# Substitutions in a nanobody against an HPt domain-containing protein

The target was an HPt domain-containing protein from Alteromonadaceae.

Target sequence: MVLDKQEALDRLGGNIDLLKMLVTKFVGDYQAIPQDINQFLAAGNTEEALRYVHSIKGAAANLGMHDLMQSAKVCEDNIRANNSLTDSEISELDNAYQAVVSASQQL

Starting nanobody, numbered sequentially along its chain: QVQLVESGGGVVQTGDSLMLSCTVSGHTFSLLVMGWFRQTPRKQREFVAAIDVSEGSTIYGNSVKGRFTVSRDNAKNMVYLRMNSLKPEDTAVYFCAVVARVPSEEYGYKWYFYWGQGTQVTVSS

The two are predicted to dock like this:
């Protein structure tokens, strides 16, 4: 699911406006995923890249963004295994994020 | 760990006003959203009000719009709920809640949803 509205609402006491507020903050916080990750990796900051994708995973899980959460988990696992990400892995994460942006407009 | 402590609950009469407050404390964090929920014994927890910490925009549950006001003091990490024109149906345990952005030992940022212990508000007919 790109955005499981009912699951997120159940966590937030059923209020759609609270969900909209939190999703808006999430979208704003992560609007530059490829730039941020590439900046961390180019500087050799593997721990910063890991922290970054871990933060996306946690926020996505709390907001019912299962596809994005799964893409962030894949990136997290790959950074742990390889100390880096490929351009394809970064693009897949950003694509999952952009799907959330599109879905958020239908809230 | 982030801790939330509510205060200001009590027993009041229909039509009265009451102010709840909540203090957020703990290790290093930044608050994104602060708010209030309430719980009666026979219903699921109901959203009451929330405030965006940085922008100050507010949202309210439909049953409390026009009667309740949420506000914050960012310097003290406090959130308030002013409740006017109280009705018996406002009787509940009121919980402070926050969304906090917390750095990890590995310099990660993670969003956490925290709840307080609750404070009882009882509105007599």
């Amino acid at each position: 699911m790109v955005l499981d509205k009912q699951e997120a609402l159940d966590r937030l006491g059923g209020n759609i406006d609270l969900l909209k507020m939190l999703v808006t903050k999430f979208v704003g916080d992560y609007q530059a995923i490829p730039q941020d990750i590439n900046q961390f990796l180019a500087a050799g900051n593997t721990e910063e890249a890991l922290r970054y994708v871990h933060s996306i995973k946690g926020a996505a899980a709390n907001l019912g963004m299962h596809d994005l959460m799964q893409s962030a988990k894949v990136c997290e696992d790959n950074i742990r295994a390889n100390n880096s990400l490929t351009d394809s892995e970064i693009s897949e994460l950003d694509n999952a994020y952009q799907a959330v942006v599109s879905a958020s407009q239908q809230l | 760990q982030v801790q939330l402590v509510e205060s200001g609950g009590g027993v009041v009469q229909t039509g009265d006003s009451l102010m709840l407050s909540c203090t957020v404390s703990g290790h290093t964090f930044s608050l994104l959203v602060m708010g209030w929920f309430r719980q009666t014994p026979r219903k699921q927890r109901e959203f009451v009000a929330a405030i965006d910490v940085s922008e100050g925009s507010t949202i309210y549950g439909n049953s409390v719009k026009g009667r309740f006001t949420v506000s914050r003091d960012n310097a003290k990490n406090m959130v308030y709920l002013r409740m006017n024109s109280l009705k018996p149906e406002d009787t509940a345990v009121y919980f402070c809640a926050v969304v906090a952005r917390v750095p990890s030992e590995e310099y990660g940022y993670k969003w956490y949803f925290y709840w307080g212990q609750g404070t009882q508000v009882t509105v007599s007919s």

Every structure and outcome here was a computed prediction, and none was a laboratory measurement.

## 1. Position 50

In this binder, arginine in place of Ala50 was predicted to reduce binding sharply. This CDR2 alanine had only grazed target Leu18, and the mutant could not be placed reliably on the target. The site may have lacked room for a long side chain.

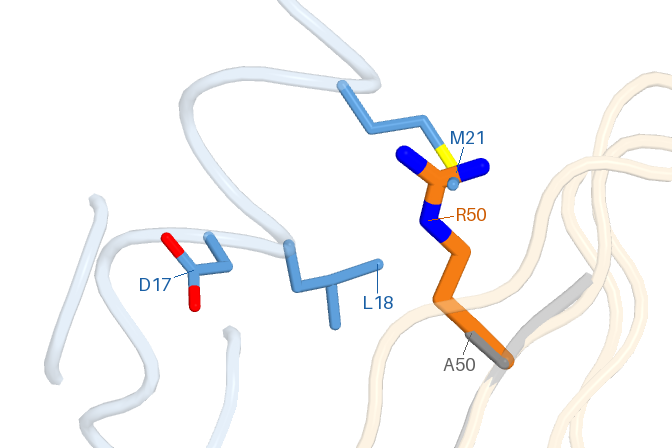
Arginine (orange) in place of Ala50 (gray), overlaid on the parent pose, with target Asp17, Leu18 and Met21 (blue). Only one of the repeated predictions is pictured each time, with dashes for its possible hydrogen bonds; some don't hold up in repeat predictions, and the text doesn't count them.

## 2. Position 50

With glutamine in place of Ala50, predicted affinity was greatly diminished versus the parent sequence. Again, no dependable pose emerged. Because glutamine is neutral, bulk near target Leu18 seemed a likelier explanation than charge for both results.

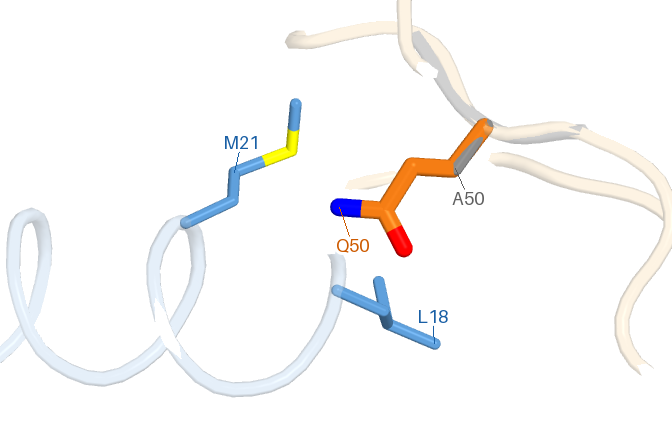
Glutamine in place of Ala50, overlaid on the parent pose, with target Leu18 and Met21.

## 3. Position 109

For leucine in place of Tyr109, binding was expected to hold. The CDR3 tyrosine had rested against target Arg51 and hydrogen-bonded through its backbone to target Ser55, whereas leucine merely brushed Ser55. Those contacts appeared dispensable, but the substitution was not kept.

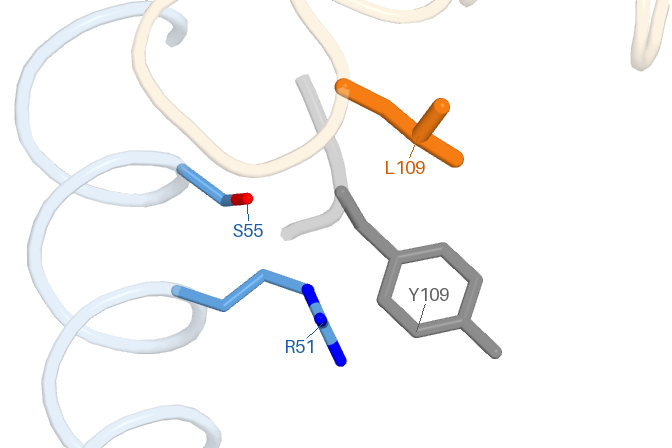
Leucine in place of Tyr109, with target Arg51 and Ser55.

## 4. Positions 32, 52, 54 and 107

Phenylalanine in place of Leu32, glycine in place of Asp52, phenylalanine in place of Ser54 and aspartate in place of Tyr107 left the modelled hold far looser than the parent's. The first three positions had lain beside target Lys25, with binder Asp52 forming a salt bridge to it, while the Tyr107 backbone had bonded to target Arg51. The mutant had no trustworthy pose. Losing the salt bridge may have mattered, but no substitution could be singled out.

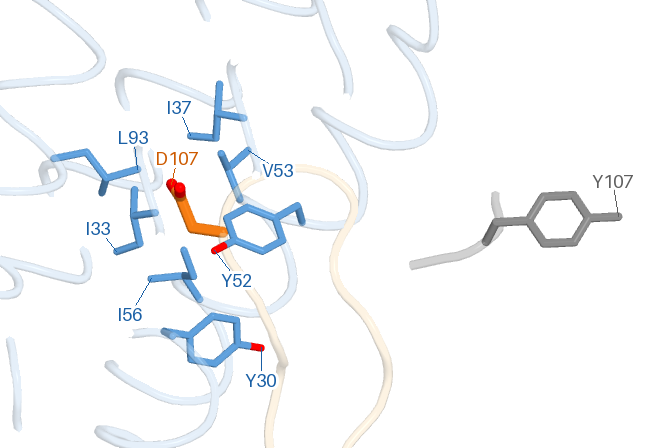
Aspartate in place of Tyr107, overlaid on the parent pose, with target residues including Tyr30, Ile33 and Tyr52.

## 5. Position 109

The binder was altered by phenylalanine in place of Tyr109, and its predicted grip stayed about as it was. The pose shifted: the ring left target Arg51 for Gly58 and Ala59, and its backbone bond moved from target Ser55 to Asn62. Binder Glu55 gained a salt bridge to target Lys25 but approached the like-charged Asp29, and some packing elsewhere disappeared. Gains and losses may have cancelled, and the parent sequence remained.

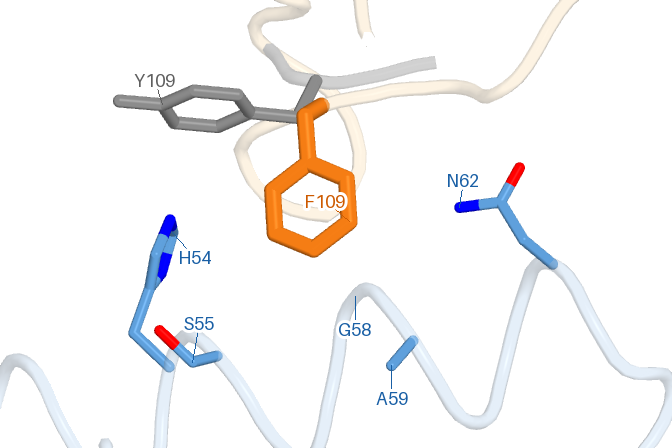
Phenylalanine in place of Tyr109, with the parent overlaid on the new pose, beside target Ser55, Gly58, Ala59 and Asn62.

## 6. Positions 57, 104, 106 and 109

The binder with threonine in place of Ser57, threonine in place of Ser104, asparagine in place of Glu106 and lysine in place of Tyr109 was a stronger predicted hit than the parent sequence.

In a shifted pose, Thr57 in CDR2 settled against target Met21. In CDR3, Thr104 hydrogen-bonded to target Glu48, where serine had lacked a steady partner, and Asn106 skimmed target Phe40 and Asn45. Position 109 left target Arg51 and Ser55 to lie against Asp29 and bond through its backbone to Tyr30. The benefit may have come from reseating CDR3, though no single substitution could be credited. All four were carried forward.

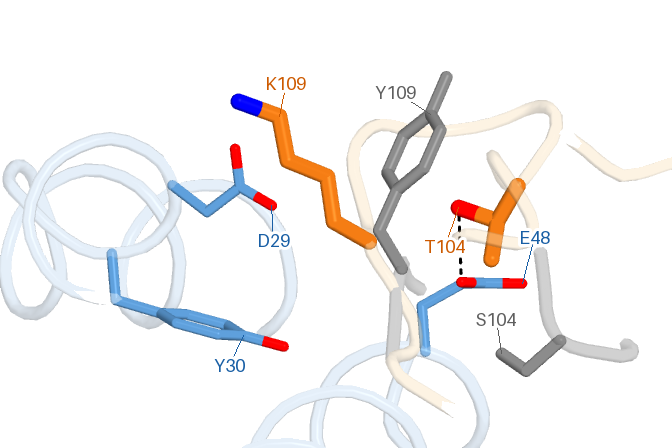
Lysine in place of Tyr109 and threonine in place of Ser104, with the parent overlaid on the new pose, beside target Asp29, Tyr30 and Glu48.

## 7. Position 105

In this binder, proline in place of Glu105 did not appreciably alter predicted binding. Neither residue made lasting contact with the target from this CDR3 position, and glutamate stayed.

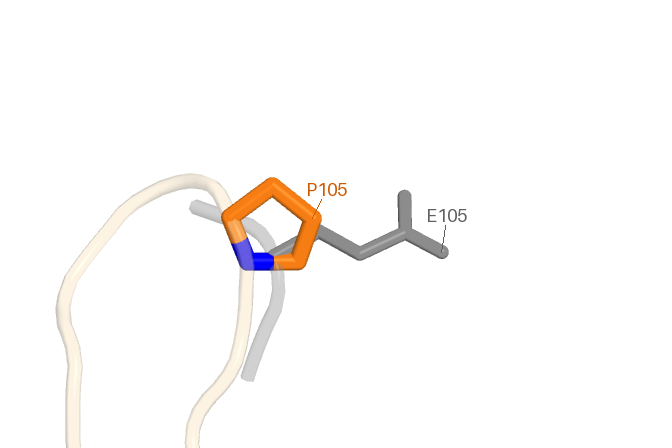
Proline in place of Glu105, with no target residue close enough to draw.

## 8. Position 107

With glycine in place of Tyr107, computed affinity was greatly improved over the parent sequence. The tyrosine had leaned on target Phe40, while glycine had no steady partner. Nearby, binder Thor104 gained a hydrogen bond to target Asp36 and packing against Asp36 and Tyr52, although some contacts with target Met21 and Tyr30 were lost.

Glycine frees space and permits unusual backbone angles, so it may have let its CDR3 neighbours fit better. This mutant became the parent sequence.

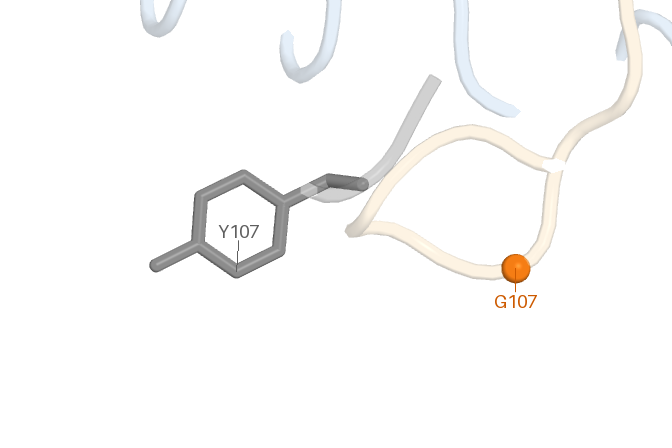
Glycine in place of Tyr107, with the parent overlaid on the new pose and no target residue close enough to draw.

## 9. Position 106

For aspartate in place of Asn106, binding was expected to fall steeply. The asparagine had lain against target Gln35 and hydrogen-bonded to Asp36 and Gln39. Aspartate moved toward target Phe40 and Asn45, and binder Thor104 lost its contacts with target Asp36 and Tyr52. Though similar in shape, aspartate lacks the amide's hydrogen-bond donor, and its charge was probably unwelcome beside Asp36.

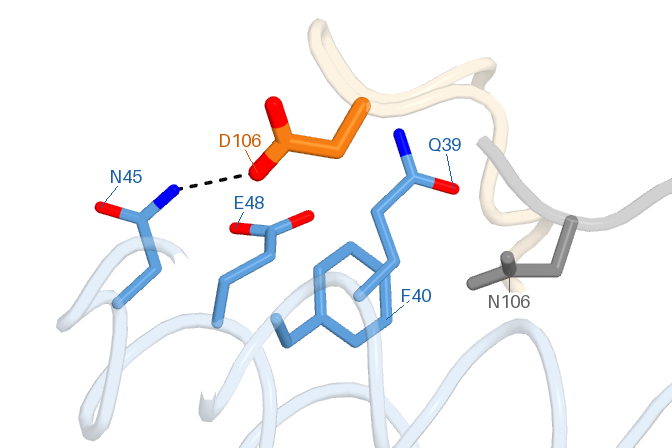
Aspartate in place of Asn106, with the parent overlaid on the new pose, beside target Gln39, Phe40 and Asn45.

## 10. Positions 33, 109, 110 and 113

Isoleucine in place of Val33, leucine in place of Lys109, arginine in place of Lys110 and proline in place of Phe113 left the predicted hold much looser than the parent's. In CDR1, position 33 traded target Met21 for Lys25. In CDR3, position 109 lost target Asp29, position 110 lost its salt bridge to target Glu48 and its packing against Tyr30 and Tyr52, and position 113 kept only a glancing contact with target Asn62. The loop seemed broadly disturbed, with no one cause isolated.

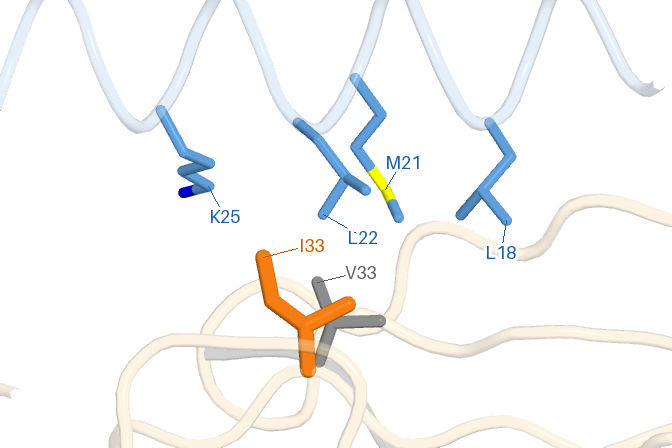
Isoleucine in place of Val33, with target Leu18, Met21, Leu22 and Lys25.

## 11. Position 105

The binder was again altered by proline in place of Glu105, and its predicted grip was thereby tightened. In the parent carrying Gly107, the glutamate had reached target Gln39 and hydrogen-bonded to it. Proline gave up that bond but nestled against both Gln39 and Phe40, while binder Asn106 added hydrogen bonds to target Gln35 and Asp36.

Proline's rigid, nonpolar ring plausibly helped only once this part of the loop met the target, which would explain its lack of effect in mutant 7. It was carried forward.

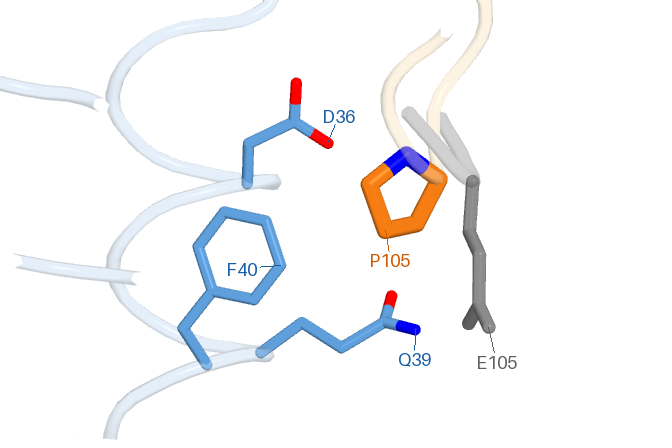
Proline in place of Glu105, with target Asp36, Gln39 and Phe40.

## 12. Positions 55, 101, 105 and 111

The binder with leucine in place of Glu55, leucine in place of Arg101, tyrosine in place of Pro105 and glutamine in place of Trp111 was a far weaker predicted hit than the parent sequence. It adopted a different pose, with positions 55, 105 and 111 disengaged and the salt bridge from Arg101 to target Asp29 gone. Trp111 had spanned target Leu22, Lys25, Phe26, Asp29 and Tyr30, making its removal a plausible but unproven contributor.

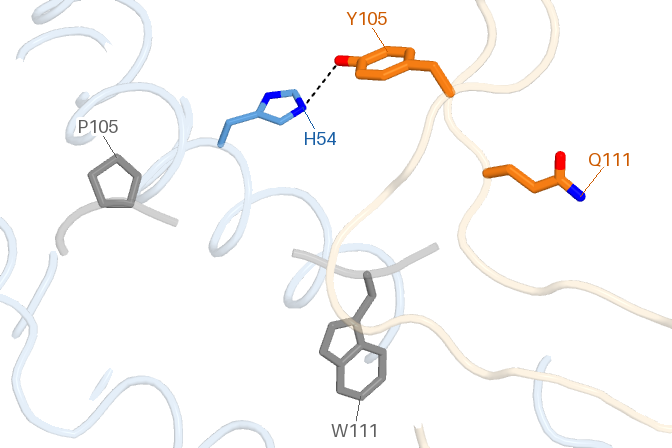
Glutamine in place of Trp111 and tyrosine in place of Pro105, with the parent overlaid on the new pose and target His54 drawn.

## 13. Position 105

In this binder, alanine in place of Pro105 reduced predicted binding. Proline's close fit against target Gln39 and Phe40 gave way to faint contact with Asp36 and Gln39, and binder Asn106 lost its bond to the backbone of target Gln35. Alanine probably offered too little surface or rigidity.

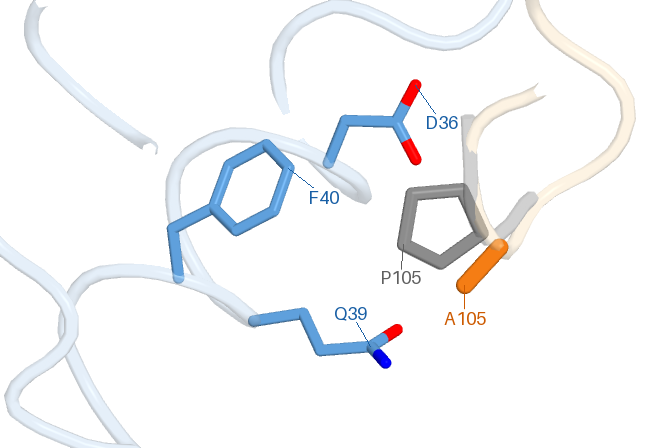
Alanine in place of Pro105, with target Asp36, Gln39 and Phe40.

## 14. Position 106

With methionine in place of Asn106, modelled affinity was diminished versus the parent sequence. The hydrogen bonds to target Gln35, Asp36 and Gln39 vanished, and methionine lay instead among target Phe40, Ala43, Asn45 and Glu48, bonding to the last through its backbone. The new contacts apparently could not replace the polar network.

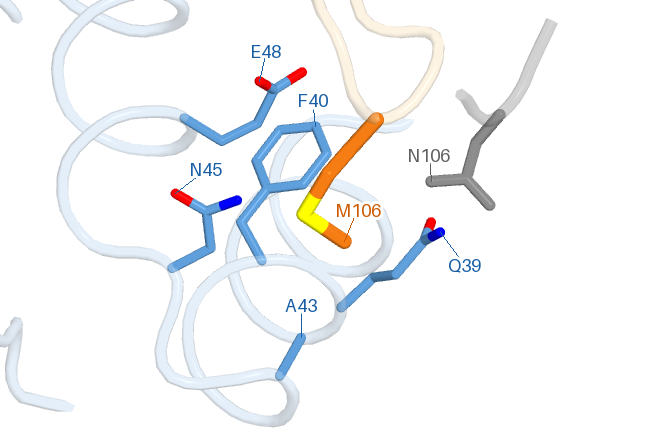
Methionine in place of Asn106, with the parent overlaid on the new pose, beside target Phe40, Ala43, Asn45 and Glu48.

## 15. Position 106

For tyrosine in place of Asn106, binding was expected to fall. Tyrosine stayed against target Gln35, Asp36 and Gln39 and kept the backbone bond to Asp36, but made none of asparagine's side-chain hydrogen bonds. Together with the aspartate and methionine mutants, this suggested that the amide mattered more than simply covering the site.

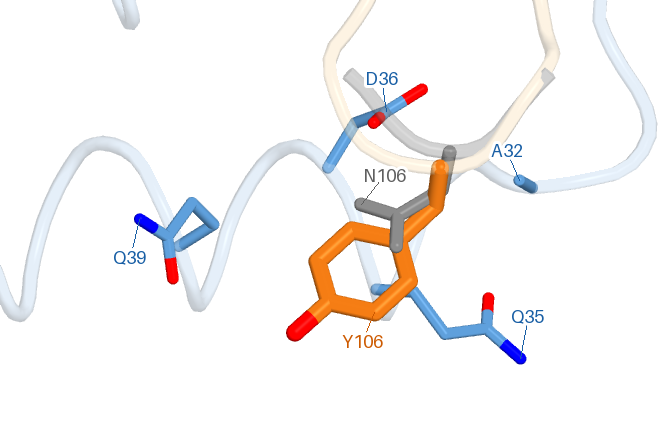
Tyrosine in place of Asn106, with target Ala32, Gln35, Asp36 and Gln39.

## 16. Positions 59, 109, 112 and 113

Valine in place of Ile59, proline in place of Lys109, leucine in place of Tyr112 and alanine in place of Phe113 left the computed hold far looser than the parent's. Val59 in CDR2 still met target Asp17 and Met21, and position 112 remained peripheral. As the pose shifted, position 109 lost its backbone pairing with target Asp29, position 113 lost target Ala59 and Asn62, and binder Arg101 lost its salt bridge. Proline's missing amide hydrogen and alanine's small size could both have contributed.

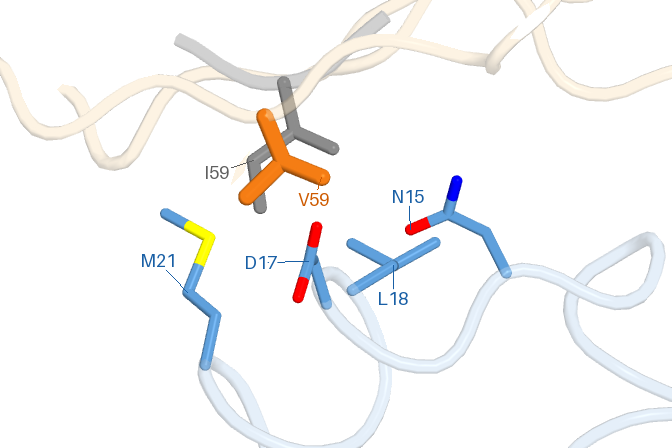
Valine in place of Ile59, with target Asn15, Asp17, Leu18 and Met21.

## 17. Position 105

The binder was altered by histidine in place of Pro105, and its predicted grip was thereby loosened. Histidine only brushed target Phe40, and binder Asn106 again lost its bond to the backbone of target Gln35. Since a smaller and a larger residue both lost this bond, proline likely helped by shaping the loop.

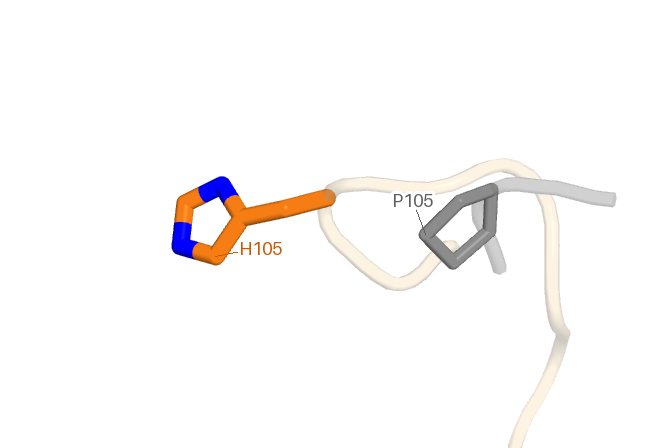
Histidine in place of Pro105, with the parent overlaid on the new pose and no target residue close enough to draw.

## The resulting design

Mutant 11 was the best overall, with predicted binding far better than the start and a confidently modelled interface. It carried Thr57, Thr104, Pro105, Asn106, Gly107 and Lys109.

Final sequence: QVQLVESGGGVVQTGDSLMLSCTVSGHTFSLLVMGWFRQTPRKQREFVAAIDVSEGTTIYGNSVKGRFTVSRDNAKNMVYLRMNSLKPEDTAVYFCAVVARVPTPNGGKKWYFYWGQGTQVTVSS

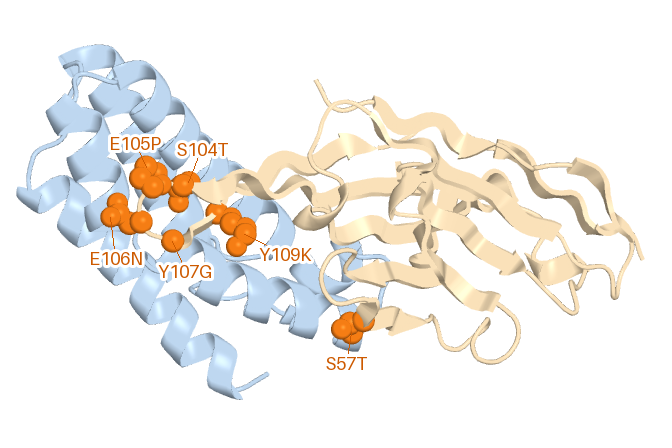
The whole final complex, with the target pale blue, the binder pale orange and side chains that differ from the start as orange spheres.

## What the predictions favored

The predictions favored a CDR3 shaped to fit the target helix bearing Gln35, Asp36, Gln39 and Phe40. On the binder, that meant glycine at 107, a rigid proline at 105 and a small, neutral amide at 106, with Thr104 offering a hydrogen bond alongside.

Other preferences were inferred only from contacts and combined substitutions. Large aromatics at binder positions 111 and 113 covered the target around Phe26 and Ala59, respectively. Binder Asp52, Arg101 and Lys110 supplied opposite charges to target Lys25, Asp29 and Glu48, while position 109 paired with the backbone of Asp29. The binder's hydrophobic Phe37, Phe47 and Ile59 covered the target stretch from Leu12 to Met21.

The predictions disfavored long side chains at binder position 50, alanine or histidine in place of Pro105, and acidic or bulky residues at 106. Combined substitutions that stripped out aromatic contacts and salt bridges also consistently fared far worse.